# Side-chain changes in a minibinder against a Hyphomicrobium DUF4424 domain-containing protein

Target sequence: MFFRLRVAVFALLALVAGDFSGQVRAQCRMNSPDTVISGITLTDSESAVRVVGADAELIENDHDLPHARFVSTNGAEELVLFAPYGANPDEYAEAEVRVAGTEALTLRDLPIETFTTGRGVALGMTIKEVEALFGRCVKSRQRSGNEVFIEYEIKNADRDPEIGRFSFPLYYAEYEFQRGKLVRFRFGFAYP

Starting binder, 64 residues: DLADLFEDPEDRAWFRAFEKIVRKLLAKYREARRRSGDHRRHLRKFLRRLRLAFERFIERIRRR

In silico complex, binder last:
Amino acid sequence: MFFRLRVAVFALLALVAGDFSGQVRAQCRMNSPDTVISGITLTDSESAVRVVGADAELIENDHDLPHARFVSTNGAEELVLFAPYGANPDEYAEAEVRVAGTEALTLRDLPIETFTTGRGVALGMTIKEVEALFGRCVKSRQRSGNEVFIEYEIKNADRDPEIGRFSFPLYYAEYEFQRGKLVRFRFGFAYP
Amino acid sequence: DLADLFEDPEDRAWFRAFEKIVRKLLAKYREARRRSGDHRRHLRKFLRRLRLAFERFIERIRRR
Repeated sequence: MFFRLRVAVFALLALVAGDFSGQVRAQCRMNSPDTVISGITLTDSESAVRVVGADAELIENDHDLPHARFVSTNGAEELVLFAPYGANPDEYAEAEVRVAGTEALTLRDLPIETFTTGRGVALGMTIKEVEALFGRCVKSRQRSGNEVFIEYEIKNADRDPEIGRFSFPLYYAEYEFQRGKLVRFRFGFAYP
Repeated sequence: DLADLFEDPEDRAWFRAFEKIVRKLLAKYREARRRSGDHRRHLRKFLRRLRLAFERFIERIRRR
């Protein structure tokens, strides 16, 4: 290539590139992410074994991660513990609590009346109470009639000083409300 | 390192997570095959779990 052509191309590129500006976006993060459900620390097999036992053969289907299901003492609440593919049965990375349906009557009961997170989340809490715990930095907030769905997310969770125990890329937390009352929540460390 | 095929650091992190899952699935398959004569059943379990893990990995990459 001729030297003069290269100089002309460089000068043109410099003129075009001279006004290049990037937009800096402030990234916010949810407050105080939950990692504990009813004394089970997620990813901690000792705490899981202590609360739900070591004998789970996980339920597997084409829709959900391998998981174990339990009900509260009175049958009103359901706890679901999810394991990543390939994990041992007591290595739960995600948890869900919801109002129990009629199908839940056949599940194992735990000696626990109310499933409560380490940050104090339990079914029946209001939207305001949940937002007071975790703040307003949400991934999404959706309303449909009497239902509200709030989702929080922490990207690059493997670098987060508060929750970075496993090398996993994402933490999430979901809160579903009916008539302003929490009826389902799910949180933990997302794996493929 | 196969994760270096991905330019985006987030994609690399998802791929590393997927690699860990594949290695764990393979180890469980090998152990189950050693302990049981039902080799076809354990192979089907391994392949199904691998497919489901791969589909979730692809979903994570595509949702960006």

The site is formed mostly by target loops: an acidic patch at Glu60 and Asp62, the stretch from Tyr85 to Glu91, and a largely nonpolar surface comprising Pro169, strand residue Leu170 and the terminal Ala190, Tyr191 and Pro192. The binder meets it with two helices.

All structures here are modeled, and every binding effect is a prediction rather than a measurement. Each design is built on and compared with the reference, the best design up to that point.

## Valine in place of Trp14

Trp14, on the binder's first helix, rests against target Pro169, Leu170, Ala190, Tyr191 and Pro192. With valine here, the binder is expected to bind less tightly. The model gives no reliable placement, probably because valine cannot span the surface that the indole ring covers. Trp14 stays.

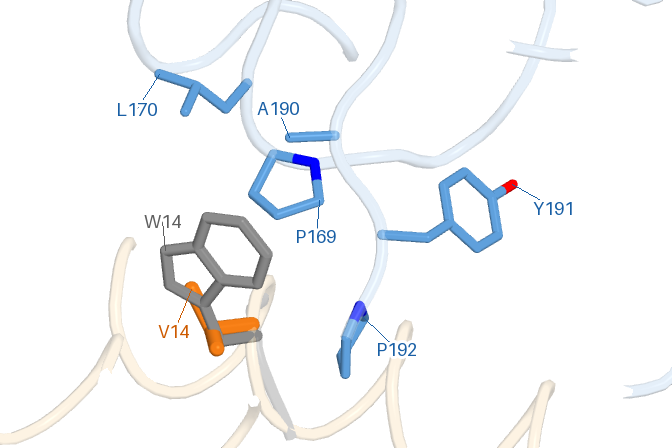
Valine (orange) in place of Trp14 (gray), with target Pro169, Leu170, Ala190, Tyr191 and Pro192 (blue). Dashes in these pictures mark polar contacts in a single prediction; the text counts only contacts that most of the models share.

## Leucine in place of Arg51, methionine in place of Arg60

On the second helix, Arg51 forms a salt bridge with target Asp62, and Arg60 grazes target Leu170 and Ala190. Binding-wise, the variant is predicted to be essentially unchanged. Leu51 makes no lasting contact and Met60 only brushes Ala190, suggesting that neither arginine is critical. Neither change is kept.

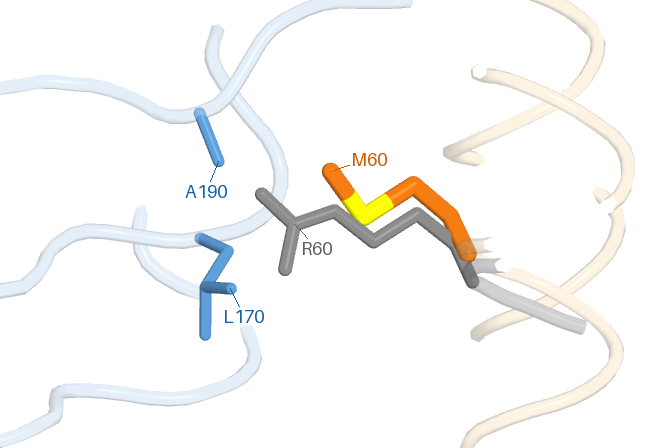
Methionine in place of Arg60, with target Leu170 and Ala190.

## Lysine in place of Arg56

Binder Arg56 lies against target Leu65, Tyr85 and Pro192 and hydrogen-bonds to the Tyr191 backbone. The change is predicted to reduce affinity, and no dependable complex emerges. Lysine preserves the charge, so arginine's reach and flat, hydrogen-bonding guanidinium group probably matter. Arg56 is retained.

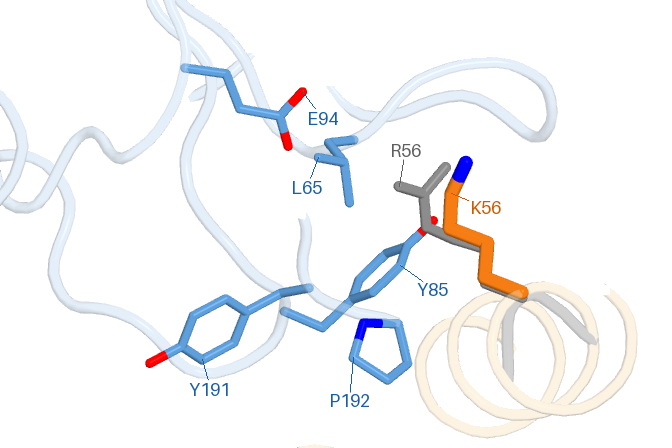
Lysine in place of Arg56, with target Leu65, Tyr85, Glu94, Tyr191 and Pro192.

## Lysine in place of Ile21

Ile21, on the first helix, contacts target Tyr85 and Tyr191. In the presence of lysine, modeled binding appears diminished, and the binder's position becomes uncertain. A long, charged side chain is likely a poor match for this aromatic surface. The reference stands.

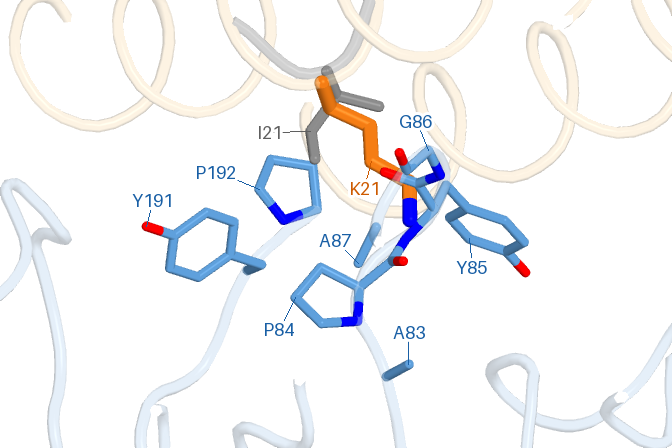
Lysine in place of Ile21, with target Ala83 to Ala87, Tyr191 and Pro192.

## Arginine in place of Lys24, serine in place of Ala53

Lys24, on the first helix, touches target Gly86, while Ala53, on the second, touches target Tyr85. Should both changes be made, recognition of the target is predicted to improve.

Arg24 lies along Gly86 and Ala87, hydrogen-bonds to the Gly86 backbone and forms a salt bridge with Glu91. Ser53 keeps the Tyr85 contact and adds a hydrogen bond to the Pro192 backbone. The binder shifts, and its Arg56 leaves Tyr85. The new polar bonds plausibly explain the gain, though the two changes cannot be credited separately. This design becomes the reference.

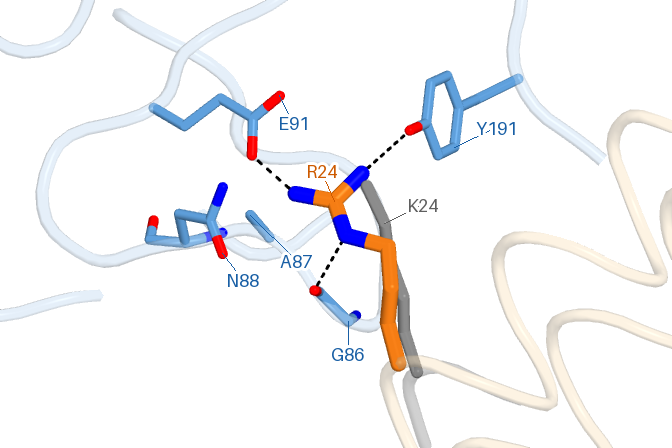
Arginine in place of Lys24, with target Gly86, Ala87, Asn88, Glu91 and Tyr191.

## Methionine in place of Ser53

Binder Ser53 sits against target Tyr85 and bonds to the Pro192 backbone. With methionine, the binder is expected to bind far less tightly, and it has no well-defined placement. The longer side chain lacks the hydroxyl and probably overfills a narrow space. Ser53 remains.

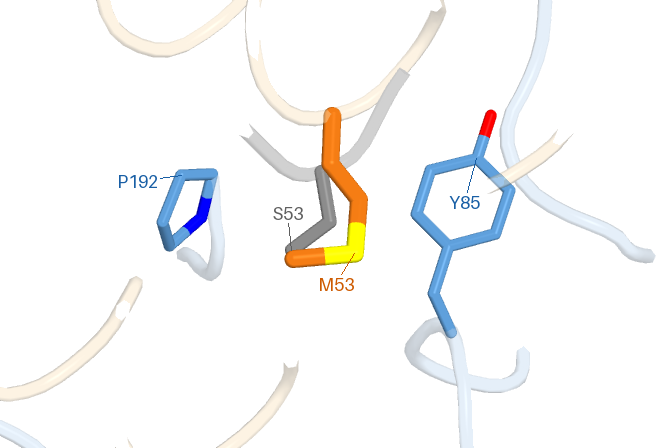
Methionine in place of Ser53, with target Tyr85 and Pro192.

## Histidine in place of Asp11

Asp11, on the first helix, has no consistent contact with the target. In terms of predicted binding, the variant is improved. His11 has no consistent contact either, and the only addition brings binder Arg64 near the like-charged target Lys155, so the contacts do not explain the gain. His11 enters the reference.

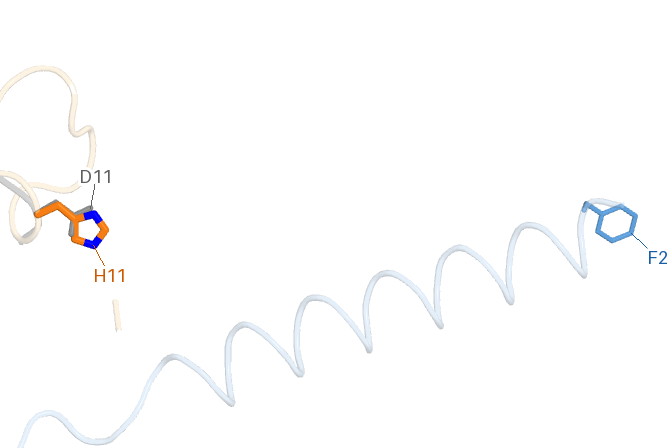
Histidine in place of Asp11, with target Phe2.

## Lysine in place of Leu52

Leu52, on the second helix, rests on target Asp62 and Tyr85. The change is predicted to be roughly affinity-neutral. Lys52 keeps both contacts and adds a salt bridge to Asp62, while binder Arg48 loses a hydrogen bond to the target's Asn61 backbone. Gain and loss may cancel. Leu52 is kept.

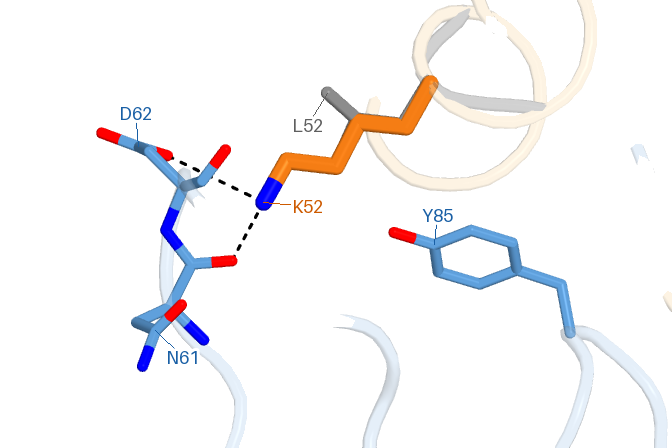
Lysine in place of Leu52, with target Asn61, Asp62 and Tyr85.

## Leucine in place of Ile21

Binder Ile21 lies against target Tyr85 and Tyr191. In the presence of leucine, modeled binding appears greatly diminished. Leu21 reaches both tyrosines, but the binder moves and its Ser53 loses contact with Tyr85. Leucine is the same size but branches farther from the backbone, so shape is the likely cause. The change is dropped.

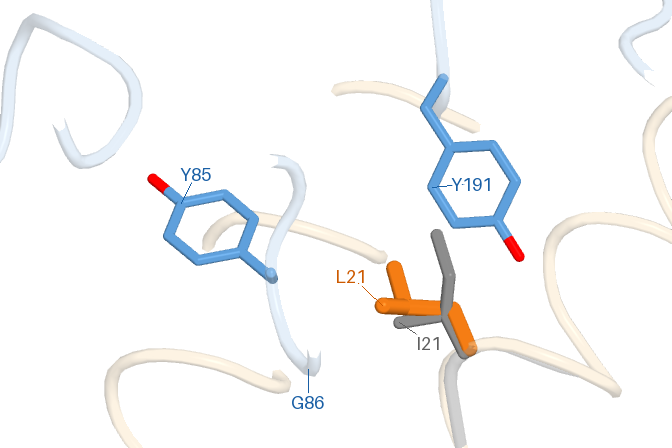
Leucine in place of Ile21, with target Tyr85, Gly86 and Tyr191.

## Tyrosine in place of Ile21, tryptophan in place of Arg49

Ile21 contacts the two target tyrosines, while Arg49, on the second helix, pairs with target Glu60 and touches Tyr85. Should both changes be made, predicted recognition deteriorates sharply, leaving no credible complex. Crowding around Tyr85, loss of the salt bridge, or both could be responsible. Neither change is carried forward.

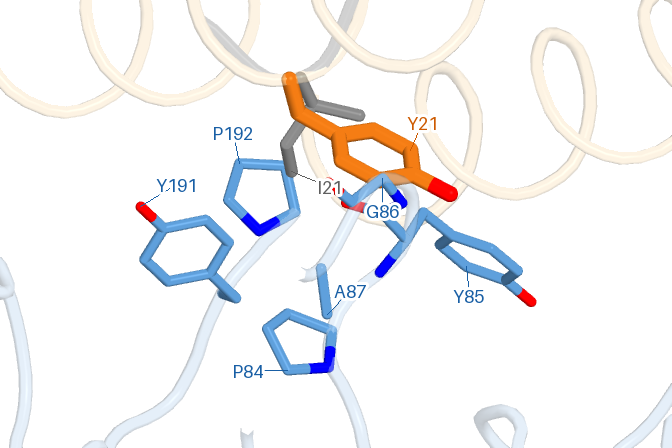
Tyrosine in place of Ile21, with target Pro84 to Ala87, Tyr191 and Pro192.

## Alanine in place of Pro9

Pro9, on the first helix, makes only glancing contact with target Arg159. With alanine, the binder is expected to bind about as tightly. Ala9 has no stable contact, the binder shifts, and its Arg64 moves away from target Lys155. Position 9 seems peripheral, and the reference is unchanged.

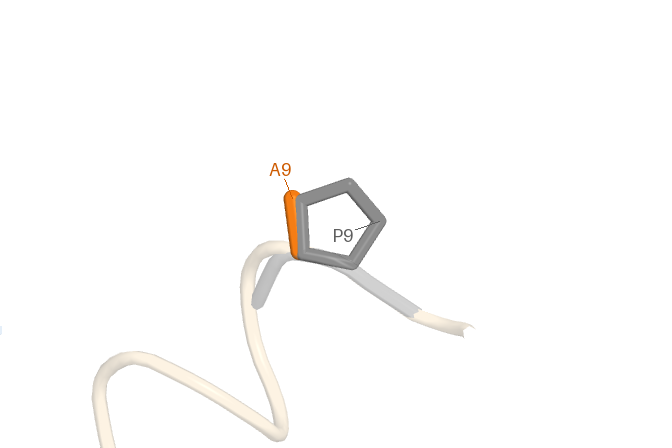
Alanine in place of Pro9, with no target residue near enough to be drawn.

## Glycine in place of Glu10, phenylalanine in place of Leu25

On the first helix, Glu10 brushes target Lys155 and Asn156, and Leu25 packs against target Tyr85 and Gly86. Binding-wise, the variant is predicted to be severely impaired, and the model cannot place it reliably. Glycine may loosen the helix and phenylalanine may crowd the target loop, but their effects cannot be separated. Both changes are discarded.

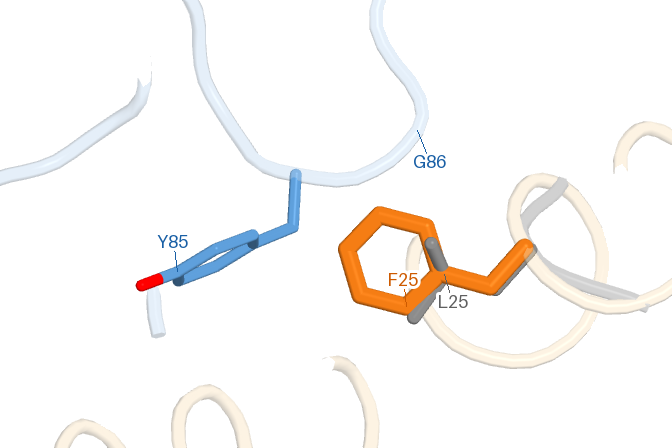
Phenylalanine in place of Leu25, with target Tyr85 and Gly86.

## Glutamine in place of Lys28

Lys28, on the first helix, touches target Gly86 and hydrogen-bonds to the Ala87 backbone. The change is predicted to enhance affinity. Gln28 keeps the Gly86 contact and bonds to the backbone of both residues. Its amide can donate and accept hydrogen bonds, which probably suits this exposed loop. Gln28 joins the reference.

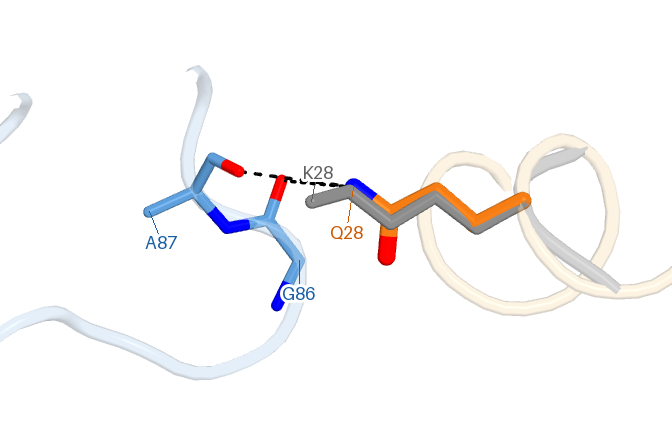
Glutamine in place of Lys28, with target Gly86 and Ala87.

## Tyrosine in place of Glu10, methionine in place of Phe15

Binder Glu10 grazes target Lys155, and Phe15, also on the first helix, has no persistent target contact. In the presence of both changes, modeled binding appears largely unaffected.

Tyr10 packs against target Lys155, Asn156 and Pro169, and Met15 against target Leu13. The binder shifts, so that its Leu2 meets target Phe10, its Phe54 meets Leu12 and its Arg56 pairs with Glu94. Why these added contacts bring no gain is unclear. The reference stands.

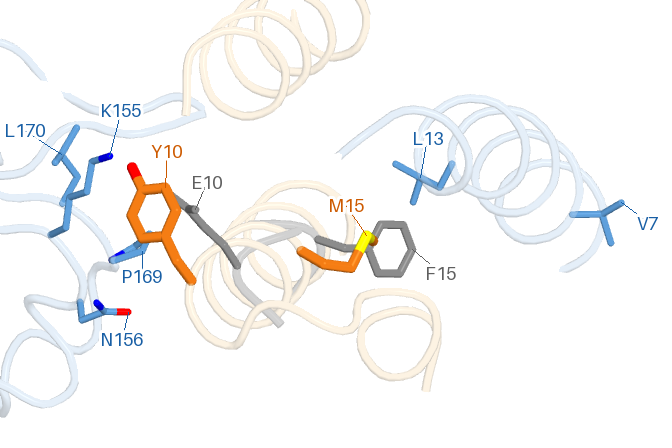
Tyrosine in place of Glu10 and methionine in place of Phe15, with target Val7, Leu13, Lys155, Asn156, Pro169 and Leu170.

## Threonine in place of Ser53

Binder Ser53 contacts target Tyr85 and the Pro192 backbone. Should threonine replace it, recognition is predicted to deteriorate. Thr53 only skims both residues and loses the hydrogen bond, while the binder shifts and its Arg64 leaves target Lys155. Together with the methionine result, this suggests there is little room for even one extra methyl group. Ser53 stays.

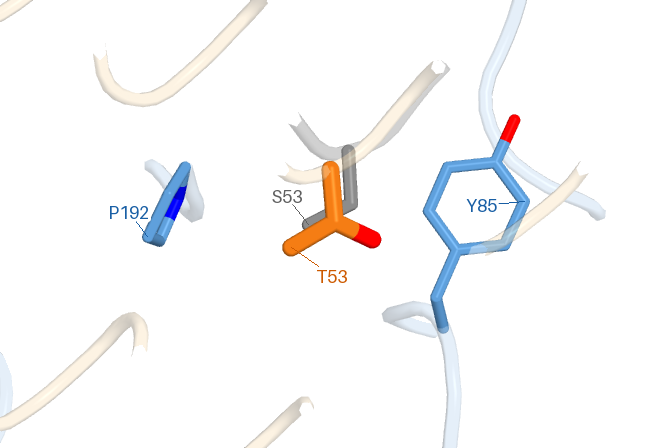
Threonine in place of Ser53, with target Tyr85 and Pro192.

## Valine in place of Ile21

In the reference, binder Ile21 touches target Tyr85, Tyr191 and Pro192. With valine, the binder is expected to bind more tightly. Val21 keeps both tyrosines but gives up Pro192, and a shift brings binder Ala17 onto Tyr191. Unlike lysine, leucine or tyrosine, valine retains isoleucine's branching next to the backbone, and its smaller size may let the helix settle closer. Val21 is adopted.

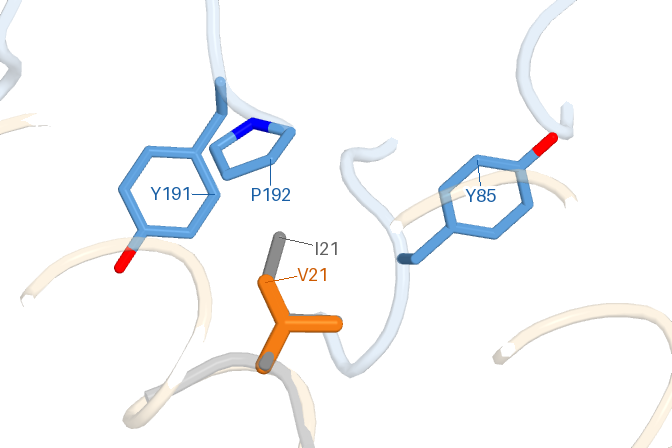
Valine in place of Ile21, with target Tyr85, Tyr191 and Pro192.

## The resulting binder

The best design carries His11, Val21, Arg24, Gln28 and Ser53. It is predicted to bind far better than the starting binder, and its interface is modeled with confidence.

Final sequence: DLADLFEDPEHRAWFRAFEKVVRRLLAQYREARRRSGDHRRHLRKFLRRLRLSFERFIERIRRR

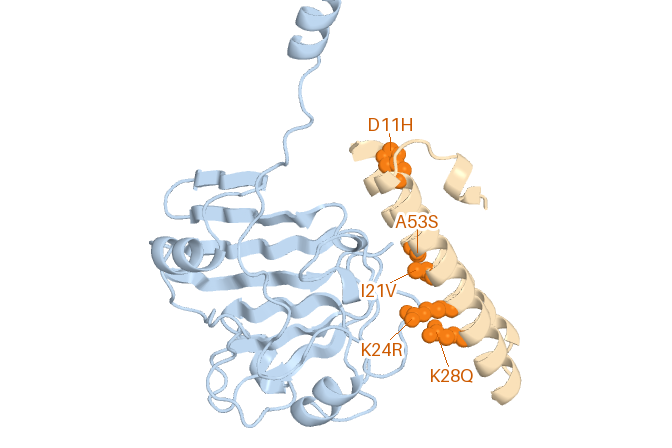
The final complex, with the target pale blue, the binder pale orange and the side chains that differ from the start as orange spheres.

## What the target wants from a binder

The predictions favor a large aromatic residue at binder position 14, covering target Pro169, Leu170 and Ala190 to Pro192, with Ala17 and Phe18 alongside. Around target Tyr85 they favor compact side chains: valine at 21 and serine at 53, whose hydroxyl can reach the Pro192 backbone. Leu25 and Leu52 complete this packing, although lysine is tolerated at 52.

Polar groups surround this core. Arginine is preferred over lysine at 56, where it finally engages target Glu94 and the Tyr191 backbone. Binder Arg48 and Arg49 meet the acidic patch at Glu60 and Asp62, Arg24 pairs with Glu91, and Gln28 bonds to the Gly86 and Ala87 backbone. Histidine is favored at 11 for no evident structural reason.

The predictions argue against shrinking Trp14 to valine, placing lysine or leucine at 21, or enlarging Ser53. The paired changes that add aromatic bulk at 21 and 49, or at 25 with glycine at 10, are also best avoided. Extra peripheral contacts do not by themselves raise predicted affinity.